Tuning a nanobody against ribosomal protein bS16

The target is bS16, a protein of the small ribosomal subunit, here from Planctomycetota. The site spans strands, neighbouring loops and a helical surface rich in charged residues.

Target sequence: MVKLRFQRHGRTHRPFYRLVAVDARFKRNGKYLERLGWFNPTPGPGEQDVELNGERIKYWLGVGAQPSDTVRDLLAKHDLLTPKLAKAREMDRKMANVRREKKEAAAAAAAAAAPASDDE

Starting nanobody: QVQLQESGGGSVQAGGSLKLSCAASGRLSSLLPMGWFRQAPGQDREFVATIFWDGIPYYADSVKGRFTISRDNAKNTGYLQMNSLKPEDTAVYYCAAGLFDWGGGSGDDLYWGQGTQVTVSS

Folding the sequences together gives this model.
């Protein structure tokens, strides 16, 4: 399974990201299949903050590569998602607060349902 | 080196409002998410809210409907409007920027502020 994800480079104060296609079995910052672009979260004045290889990104998405959440957001900004992925992203964003509410409610319910410590 | 600085903290009675600001000392890409976290004495730091490049926010359940996160990319500044404050909202509030997931969990935390104290008395 191929994923599209950011690979962190640089230092704590000067981060730089490469957008890469990777086999899901590889370590997060290990070997990658293809370099697809870069993202600089702290560009200097007048400097470009992102560069994307749209043709190669569309190829990998077309063969079923799965972008991470942050990559999906970046690709949506640049209109590079497939229609299926764009629809899935919008649904996932709408449900994100619902999933958090369910997770928090389940944790609260589990805590409330736990017997007094004398049972454990 | 970009640094984040919070302001707008203080003391308020329950039911009151405060607006926190988070100014970056240098340029941040508008594509970089911003967020707020808080830490009460003796507790772990907890997620409060995040906002993404398209203005879509995510909130902890405990603050939904009371807090509003926003950002001004031209000013490299984020905001947290806190209404209907409760004593349990008392904490040091931290601004952060990074590649957060949509719920503020796993992700790459790049920059943190020093924190601003919010105290809500009953």
């Amino acid at each position: 399974m191929v994923k599209l994800r950011f690979q962190r480079h640089g230092r704590t104060h000067r981060p730089f990201y490469r957008l890469v296609a990777v086999d899901a079995r590889f370590k997060r910052n290990g070997k990658y299949l293809e370099r697809l672009g870069w993202f600089n979260p702290t560009p200097g004045p007048g400097e470009q903050d992102v560069e994307l290889n749209g043709e190669r990104i569309k190829y990998w998405l077309g063969v079923g590569a799965q972008p991470s959440d942050t990559v999906r957001d970046l690709l949506a900004k640049h209109d590079l998602l497939t229609p299926k992925l764009a629809k899935a992203r919008e649904m996932d964003r709408k449900m994100a607060n619902v999933r958090r509410e369910k997770k928090e409610a389940a944790a609260a319910a589990a805590a409330a349902a736990a017997p007094a410590s004398d049972d454990e | 080196q970009v640094q984040l600085q919070e302001s707008g903290g203080g003391s308020v009675q329950a039911g009151g409002s405060l607006k926190l600001s988070c100014a970056a000392s240098g340029r941040l890409s508008s594509l970089l998410p911003m967020g707020w976290f808080r830490q009460a004495p003796g507790q772990d730091r907890e997620f409060v809210a995040t906002i993404f490049w398209d203005g879509i926010p995510y909130y902890a359940d405990s603050v939904k409907g009371r807090f509003t996160i926003s950002r001004d990319n031209a000013k490299n500044t984020g905001y947290l409007q806190m209404n209907s404050l409760k004593p349990e909202d008392t904490a040091v509030y931290y601004c952060a920027a990074g590649l957060f997931d949509w719920g503020g969990g796993s992700g790459d935390d790049l920059y943190w502020g020093q924190g601003t104290q919010v105290t809500v008395s009953s």

All structures and binding changes here are computed predictions, not experimental observations. Residues are numbered sequentially along each chain, not by an antibody scheme, and belong to the nanobody unless marked as the target's. Each mutant is compared with the parent sequence, the best design so far.

Judge Leu31Thr + Leu99Tyr + Leu110Ala: does binding drop? Prediction: yes, it drops, and no reliable pose emerges. In the parent, Leu31 in CDR1 lies against target Phe39 and Leu74, while CDR3's Leu99 and Leu110 both meet target Tyr17. Shrinking two leucines and enlarging the third probably spoils this hydrophobic fit.

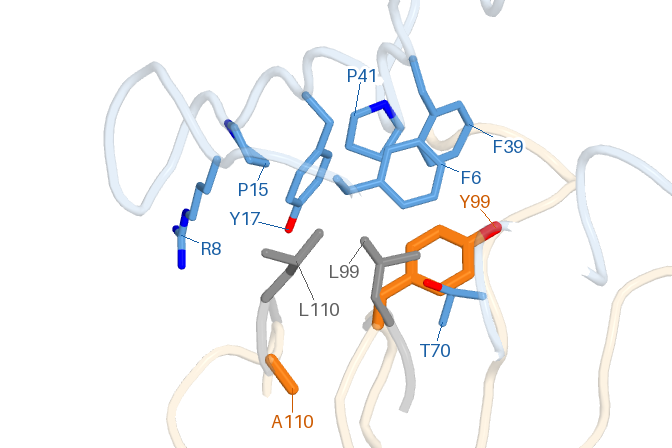
Leu99Tyr and Leu110Ala overlaid on the parent pose near target Phe6, Tyr17 and Pro41, with old side chains gray, new ones orange and target residues blue. In every panel, a dashed line is a polar contact in that particular model; the text goes by what most predictions agree on, which may be fewer bonds.

Can Leu28Ser + Asp54Asn + Tyr111His out-bind the parent? Prediction: no, it falls short, with an uncertain pose. Asp54 in CDR2 forms salt bridges with target Arg89 and Arg93, which neutral asparagine cannot replace. Leu28 only grazes the target, but altering CDR3's Tyr111, beside target His13 and Thr42, may also contribute.

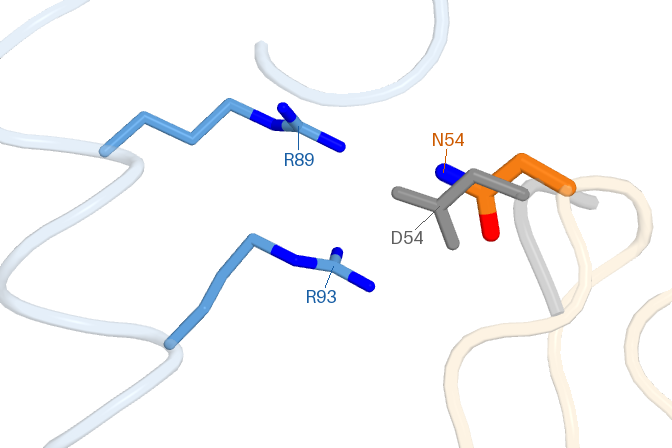
Asp54Asn overlaid on the parent pose beside target Arg89 and Arg93.

Does Leu31Phe + Leu32Tyr + Met34Leu help, hurt or do nothing? Prediction: it helps greatly, and becomes the parent. Phe31 retains target Phe39, Leu74 and Lys77, trading target Val50 for Asp73. Tyr32 keeps target Phe39 and Pro41, Leu34 makes no lasting contact, and nearby Arg27 gains a hydrogen bond to the target backbone. Aromatic rings plausibly cover this patch better, though no single mutation can claim the gain.

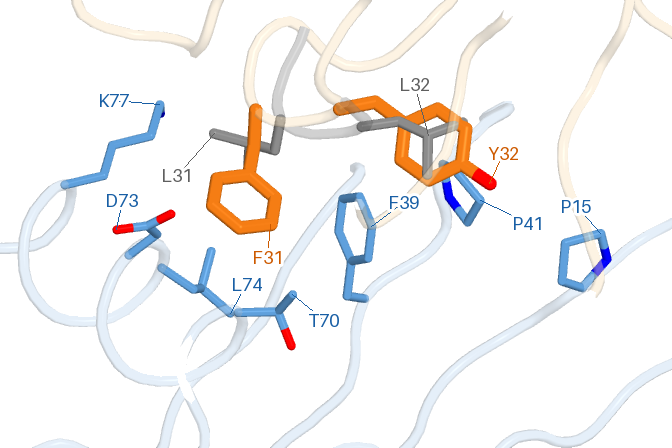
Leu31Phe and Leu32Tyr with target Phe39, Pro41, Leu74 and Lys77.

With only Phe52Ser + Asp54Tyr changed, would binding stay the same? Prediction: no, it would fall sharply, leaving no trustworthy pose. Phe52 merely brushes target Asp73, so losing Asp54's charge opposite the two target arginines is the more obvious suspect.

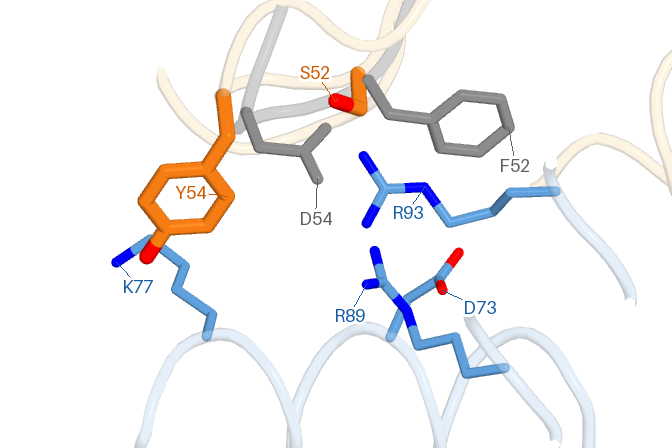
Phe52Ser and Asp54Tyr overlaid on the parent pose near target Asp73, Arg89 and Arg93.

Consider Tyr32Phe + Tyr59Ile + Phe100Val: does binding drop? Prediction: yes, steeply. All three positions keep their contacts, including the backbone hydrogen bond from CDR2 position 59 to target Arg100. Yet the pose shifts, and Trp53 loses its hydrogen bond to target Asp73. The mutated residues' own contacts do not explain the loss.

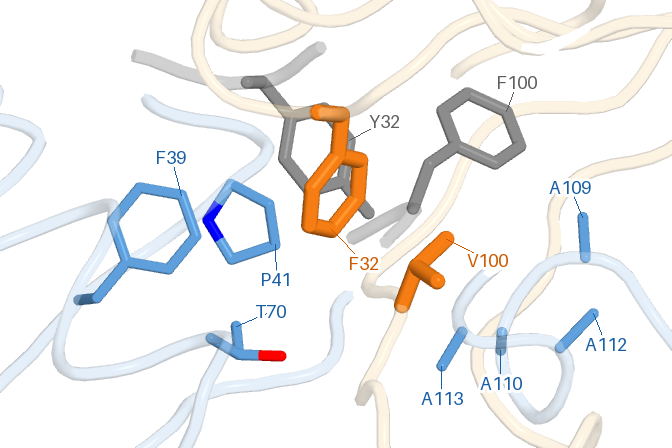
Tyr32Phe and Phe100Val with target Phe39, Pro41 and Thr70.

Can Ser30Asp + Trp102Tyr beat the parent? Prediction: yes, it can, and both mutations carry forward. Position 30 stays peripheral. In CDR3, Tyr102 preserves tryptophan's hydrogen bond to target Asp73, gives up target Arg89, and adds target Ala96 and a backbone hydrogen bond to target Arg100. Asp108 also pairs with target Arg8. The smaller polar ring may sit better against these helices, though its effect is not isolated.

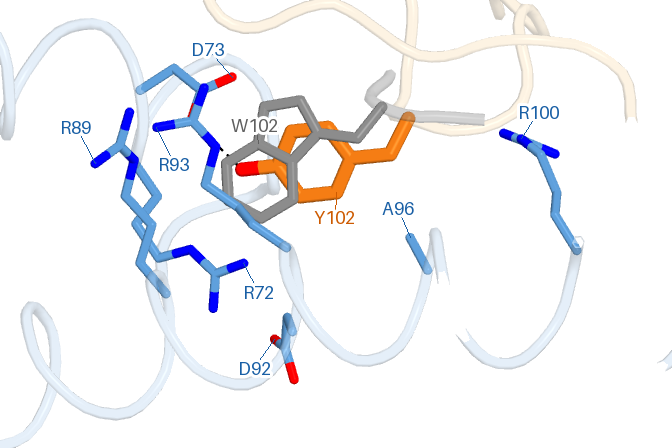
Trp102Tyr among target Asp73, Arg93, Ala96 and Arg100.

Rate Asp54Ser + Leu99Ile: helpful, harmful or neutral? Prediction: very harmful, with no dependable pose. Serine removes the charge facing target Arg89 and Arg93. Isoleucine branches closer to the backbone than leucine and may fit poorly against target Phe6, Tyr17 and Thr70.

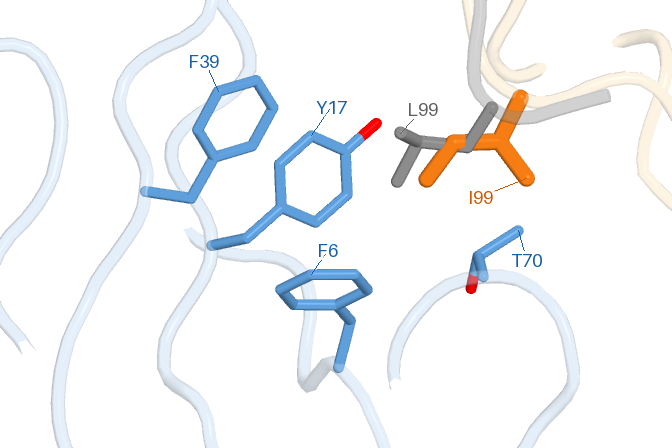
Leu99Ile overlaid on the parent pose near target Phe6, Tyr17 and Thr70.

Would Ser29Trp + Asp54Gln + Tyr111Phe leave binding unchanged? Prediction: no, it would decrease greatly, and the pose is unresolved. Little Ser29 hydrogen bonds to target Pro41 and Asp49, where tryptophan may be too bulky. Position 54 again loses its charge, and phenylalanine lacks the hydroxyl of Tyr111, which now hydrogen bonds to target Thr42.

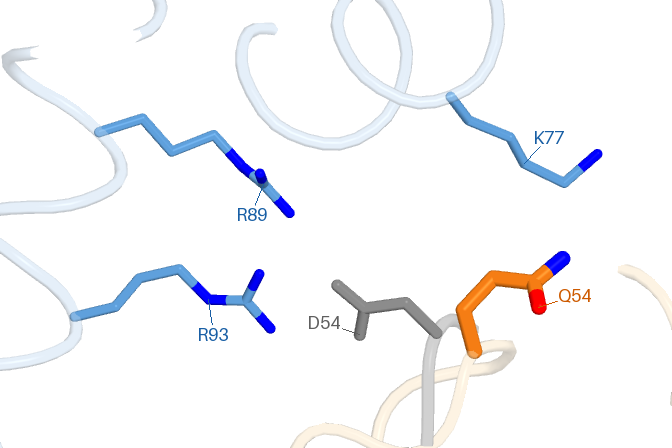
Asp54Gln overlaid on the parent pose beside target Arg89 and Arg93.

Judge Ser29Asn + Tyr59Ile: does binding weaken? Prediction: yes, by a lot. Asn29 keeps serine's hydrogen bonds and adds one to the backbone of target Asn40. However, Ile59 loses the backbone bond to target Arg100, and Tyr102 loses its bond to target Asp73. A looser hold on the helices may outweigh the local gain.

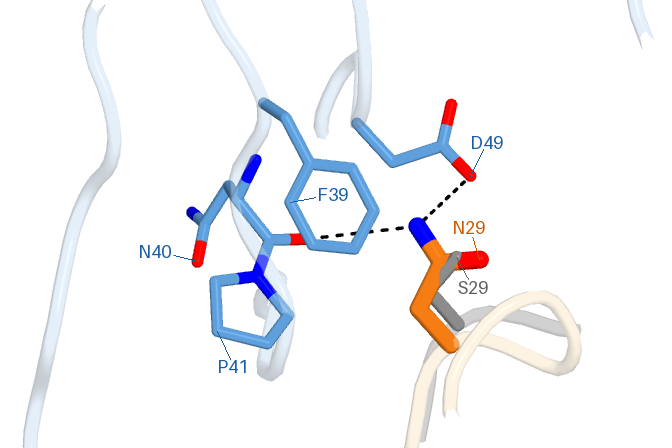
Ser29Asn with target Phe39, Asn40, Pro41 and Asp49.

Can Arg27Gly + Tyr32Trp outdo the parent? Prediction: no, it falls far short. Gly27 gives up arginine's hydrogen bonds to the backbone of target Gly44 and Glu47. Trp32 reaches target Tyr17, but Leu99 loses that residue and target Phe6, suggesting the larger ring crowds its neighbour.

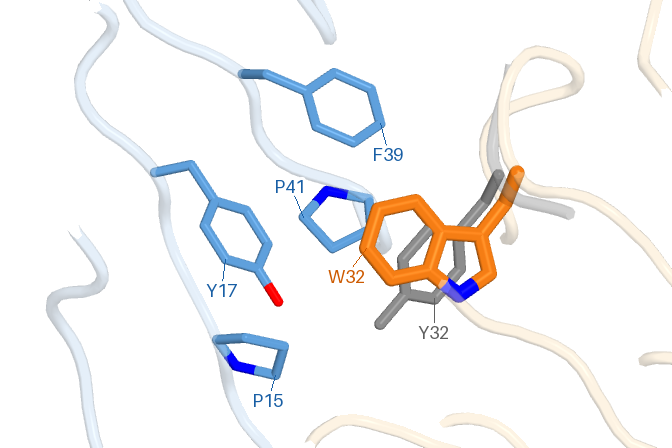
Tyr32Trp with target Tyr17, Phe39 and Pro41.

Does Leu28Ala + Asp109Tyr help, hurt or make no difference? Prediction: it hurts badly, and no convincing pose forms. CDR3's Asp109 has a salt bridge with target Arg8 that tyrosine cannot make. Leu28 hardly meets the target, though it might support the shape of CDR1.

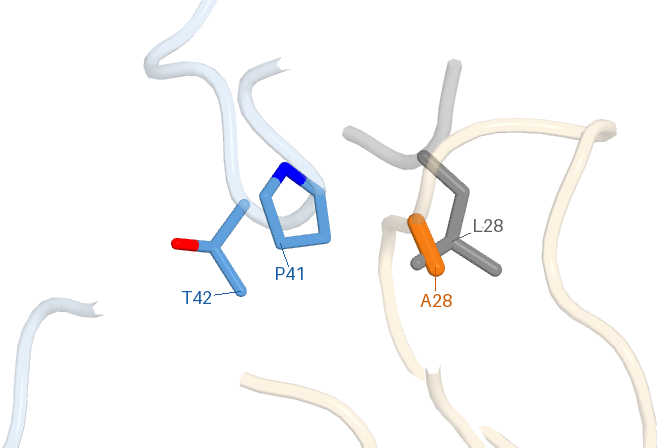
Leu28Ala near target Pro41 and Thr42.

If Leu28Phe + Tyr102Pro + Tyr111Phe were the only difference, would binding hold? Prediction: no, it would fall heavily. Phe28 and Phe111 both rest against target Thr42, although the hydrogen bond there disappears. Pro102 has none of tyrosine's steady contacts, and Tyr58 and Tyr59 lose hydrogen bonds to target Arg93 and Arg100. Rigid proline may distort CDR3.

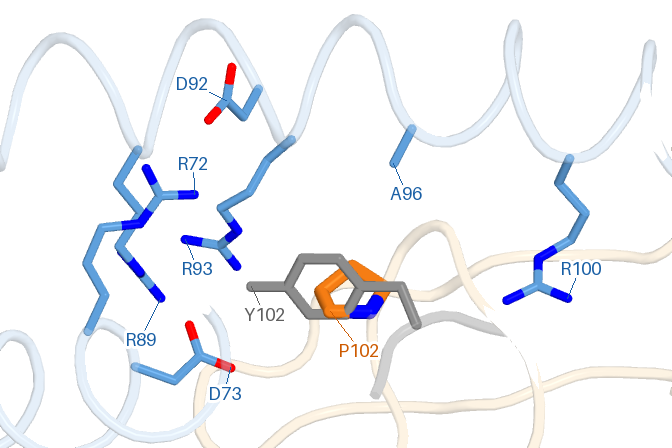
Tyr102Pro near target Asp73, Arg93 and Arg100.

Take Tyr102Leu + Asp108Gly: does binding drop? Prediction: yes, sharply. Leu102 still touches target Asp92 and Arg93 and keeps its backbone bond, but loses target Asp73. Gly108 abandons the salt bridge to target Arg8 and the hydrogen bond to target Tyr17. Both polar losses probably matter.

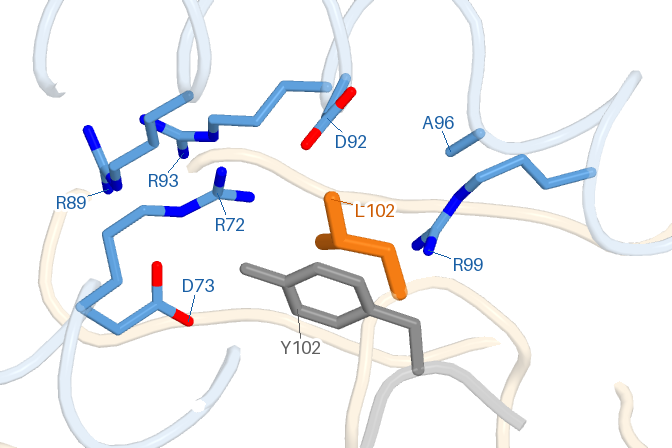
Tyr102Leu near target Asp73, Asp92 and Arg93.

Can Tyr102Asn + Tyr111Val out-bind the parent? Prediction: no, it trails far behind. Neither new residue keeps a stable contact, the pose moves, and Tyr58 and Tyr59 lose their hydrogen bonds to the target. Asparagine is polar but probably too small to replace tyrosine's ring.

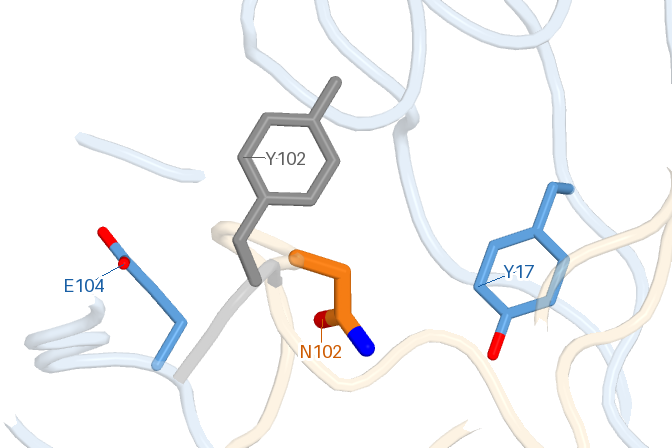
Tyr102Asn with target Tyr17 and Glu104, with the parent overlaid on the new pose.

Rate Ser29Gly + Phe31Ile + Asp108Glu: better, worse or level? Prediction: much worse, with no credible pose. Glycine removes Ser29's hydroxyl near target Asp49, and isoleucine removes the ring against target Phe39. Glutamate keeps its charge but may be too long to engage target Arg8 and Tyr17 together.

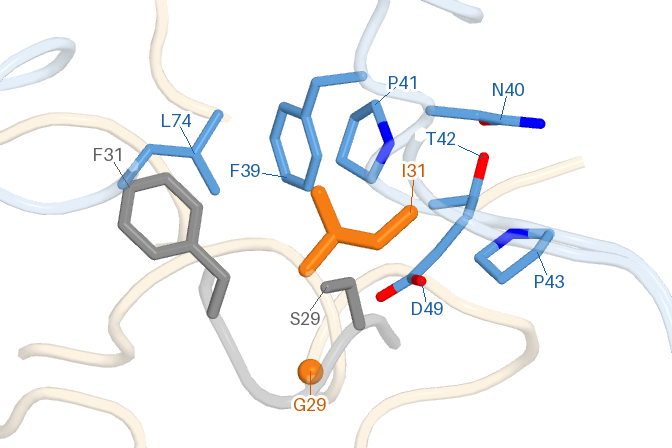
Ser29Gly and Phe31Ile overlaid on the parent pose near target Phe39, Asp49 and Leu74.

Would binding be the same with Ser29Val + Ile56Leu + Asp109Arg? Prediction: no, it would be far weaker, and the pose is uncertain. Valine's side chain cannot hydrogen bond to target Asp49, and Arg109 puts positive charge near target Arg8. The CDR2 swap at 56, beside target Arg93, looks chemically milder.

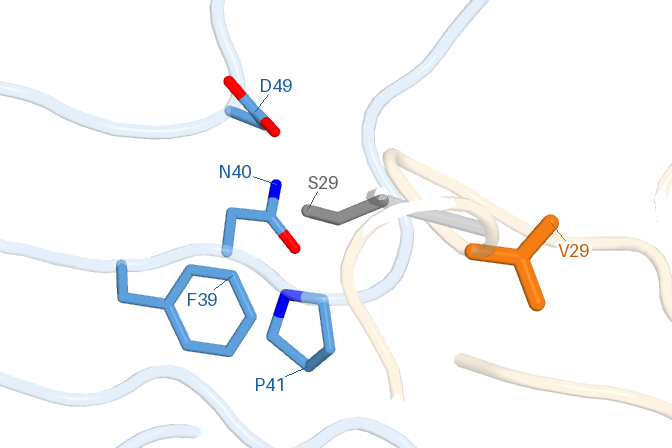
Ser29Val overlaid on the parent pose near target Pro41 and Asp49.

Judge Ile56Leu + Tyr102Leu: does binding decline? Prediction: yes, steeply. Leu56 still lies against target Arg93, but the pose shifts and Leu102 only skims target Asp69. Tyr58 and Tyr59 again lose hydrogen bonds. With Asp108 intact this time, suspicion falls more squarely on removing Tyr102.

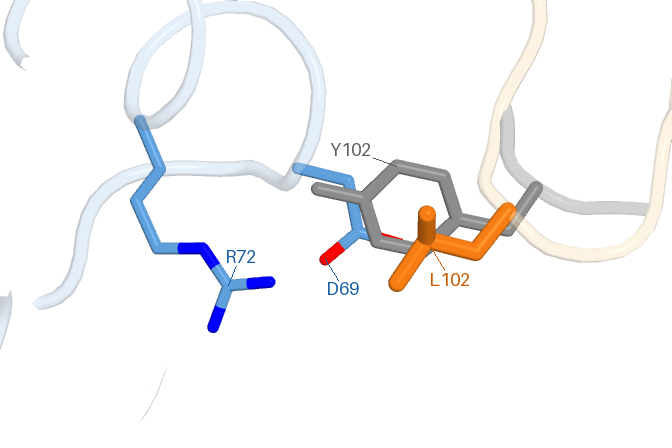
Tyr102Leu near target Asp69 and Arg72, with the parent overlaid on the new pose.

Can Leu28Ile + Tyr111Leu beat the parent? Prediction: yes, it can, and both are kept. Ile28 remains marginal. Leu111 exchanges target Pro15 and Thr42 for target His13, which framework Gln1 now also touches, while Asp109 loses its salt bridge. These contacts do not clearly explain the improvement.

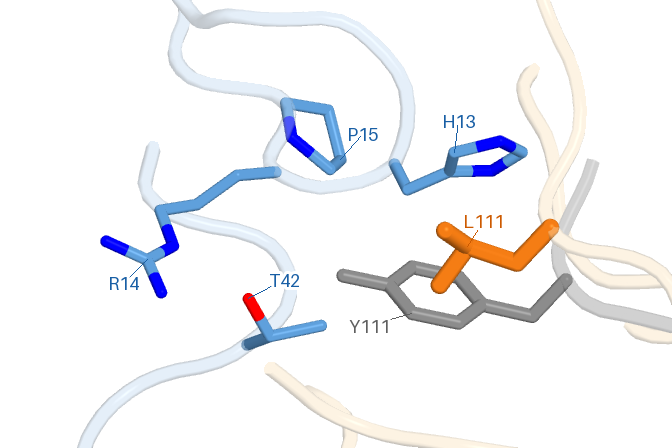
Tyr111Leu with target His13, Pro15 and Thr42.

That mutant is the best overall, with a confidently modelled interface and far better predicted binding than the start. It carries Leu28Ile + Ser30Asp + Leu31Phe + Leu32Tyr + Met34Leu + Trp102Tyr + Tyr111Leu.

Final sequence: QVQLQESGGGSVQAGGSLKLSCAASGRISDFYPLGWFRQAPGQDREFVATIFWDGIPYYADSVKGRFTISRDNAKNTGYLQMNSLKPEDTAVYYCAAGLFDYGGGSGDDLLWGQGTQVTVSS

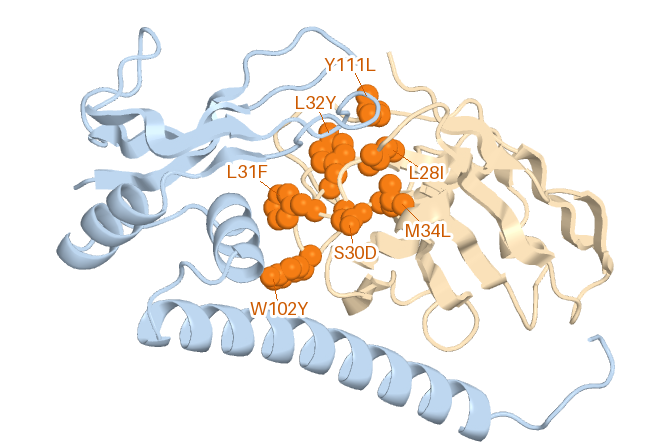
The final complex, with the target pale blue, the nanobody pale orange and mutated side chains as orange spheres.

What does this target want? Since mutations came in groups, individual preferences are inferences. The predictions favor aromatic Phe31 and Tyr32 around target Phe39, with Leu99 against target Phe6 and Tyr17. Small, polar Ser29 and long Arg27 hydrogen bond to target residues 41 to 49, and Leu111 suits the edge at target His13.

On the helices, they favor Tyr102 against target Arg93 and Ala96, with Tyr102 and Tyr59 both making backbone hydrogen bonds to target Arg100. Aspartates belong at 54, facing target Arg89 and Arg93, and at 108, facing target Arg8.

The predictions argue against replacing those aspartates, putting a non-aromatic residue at 102 or isoleucine at 59, crowding positions 29 and 32, or bringing positive charge near target Arg8.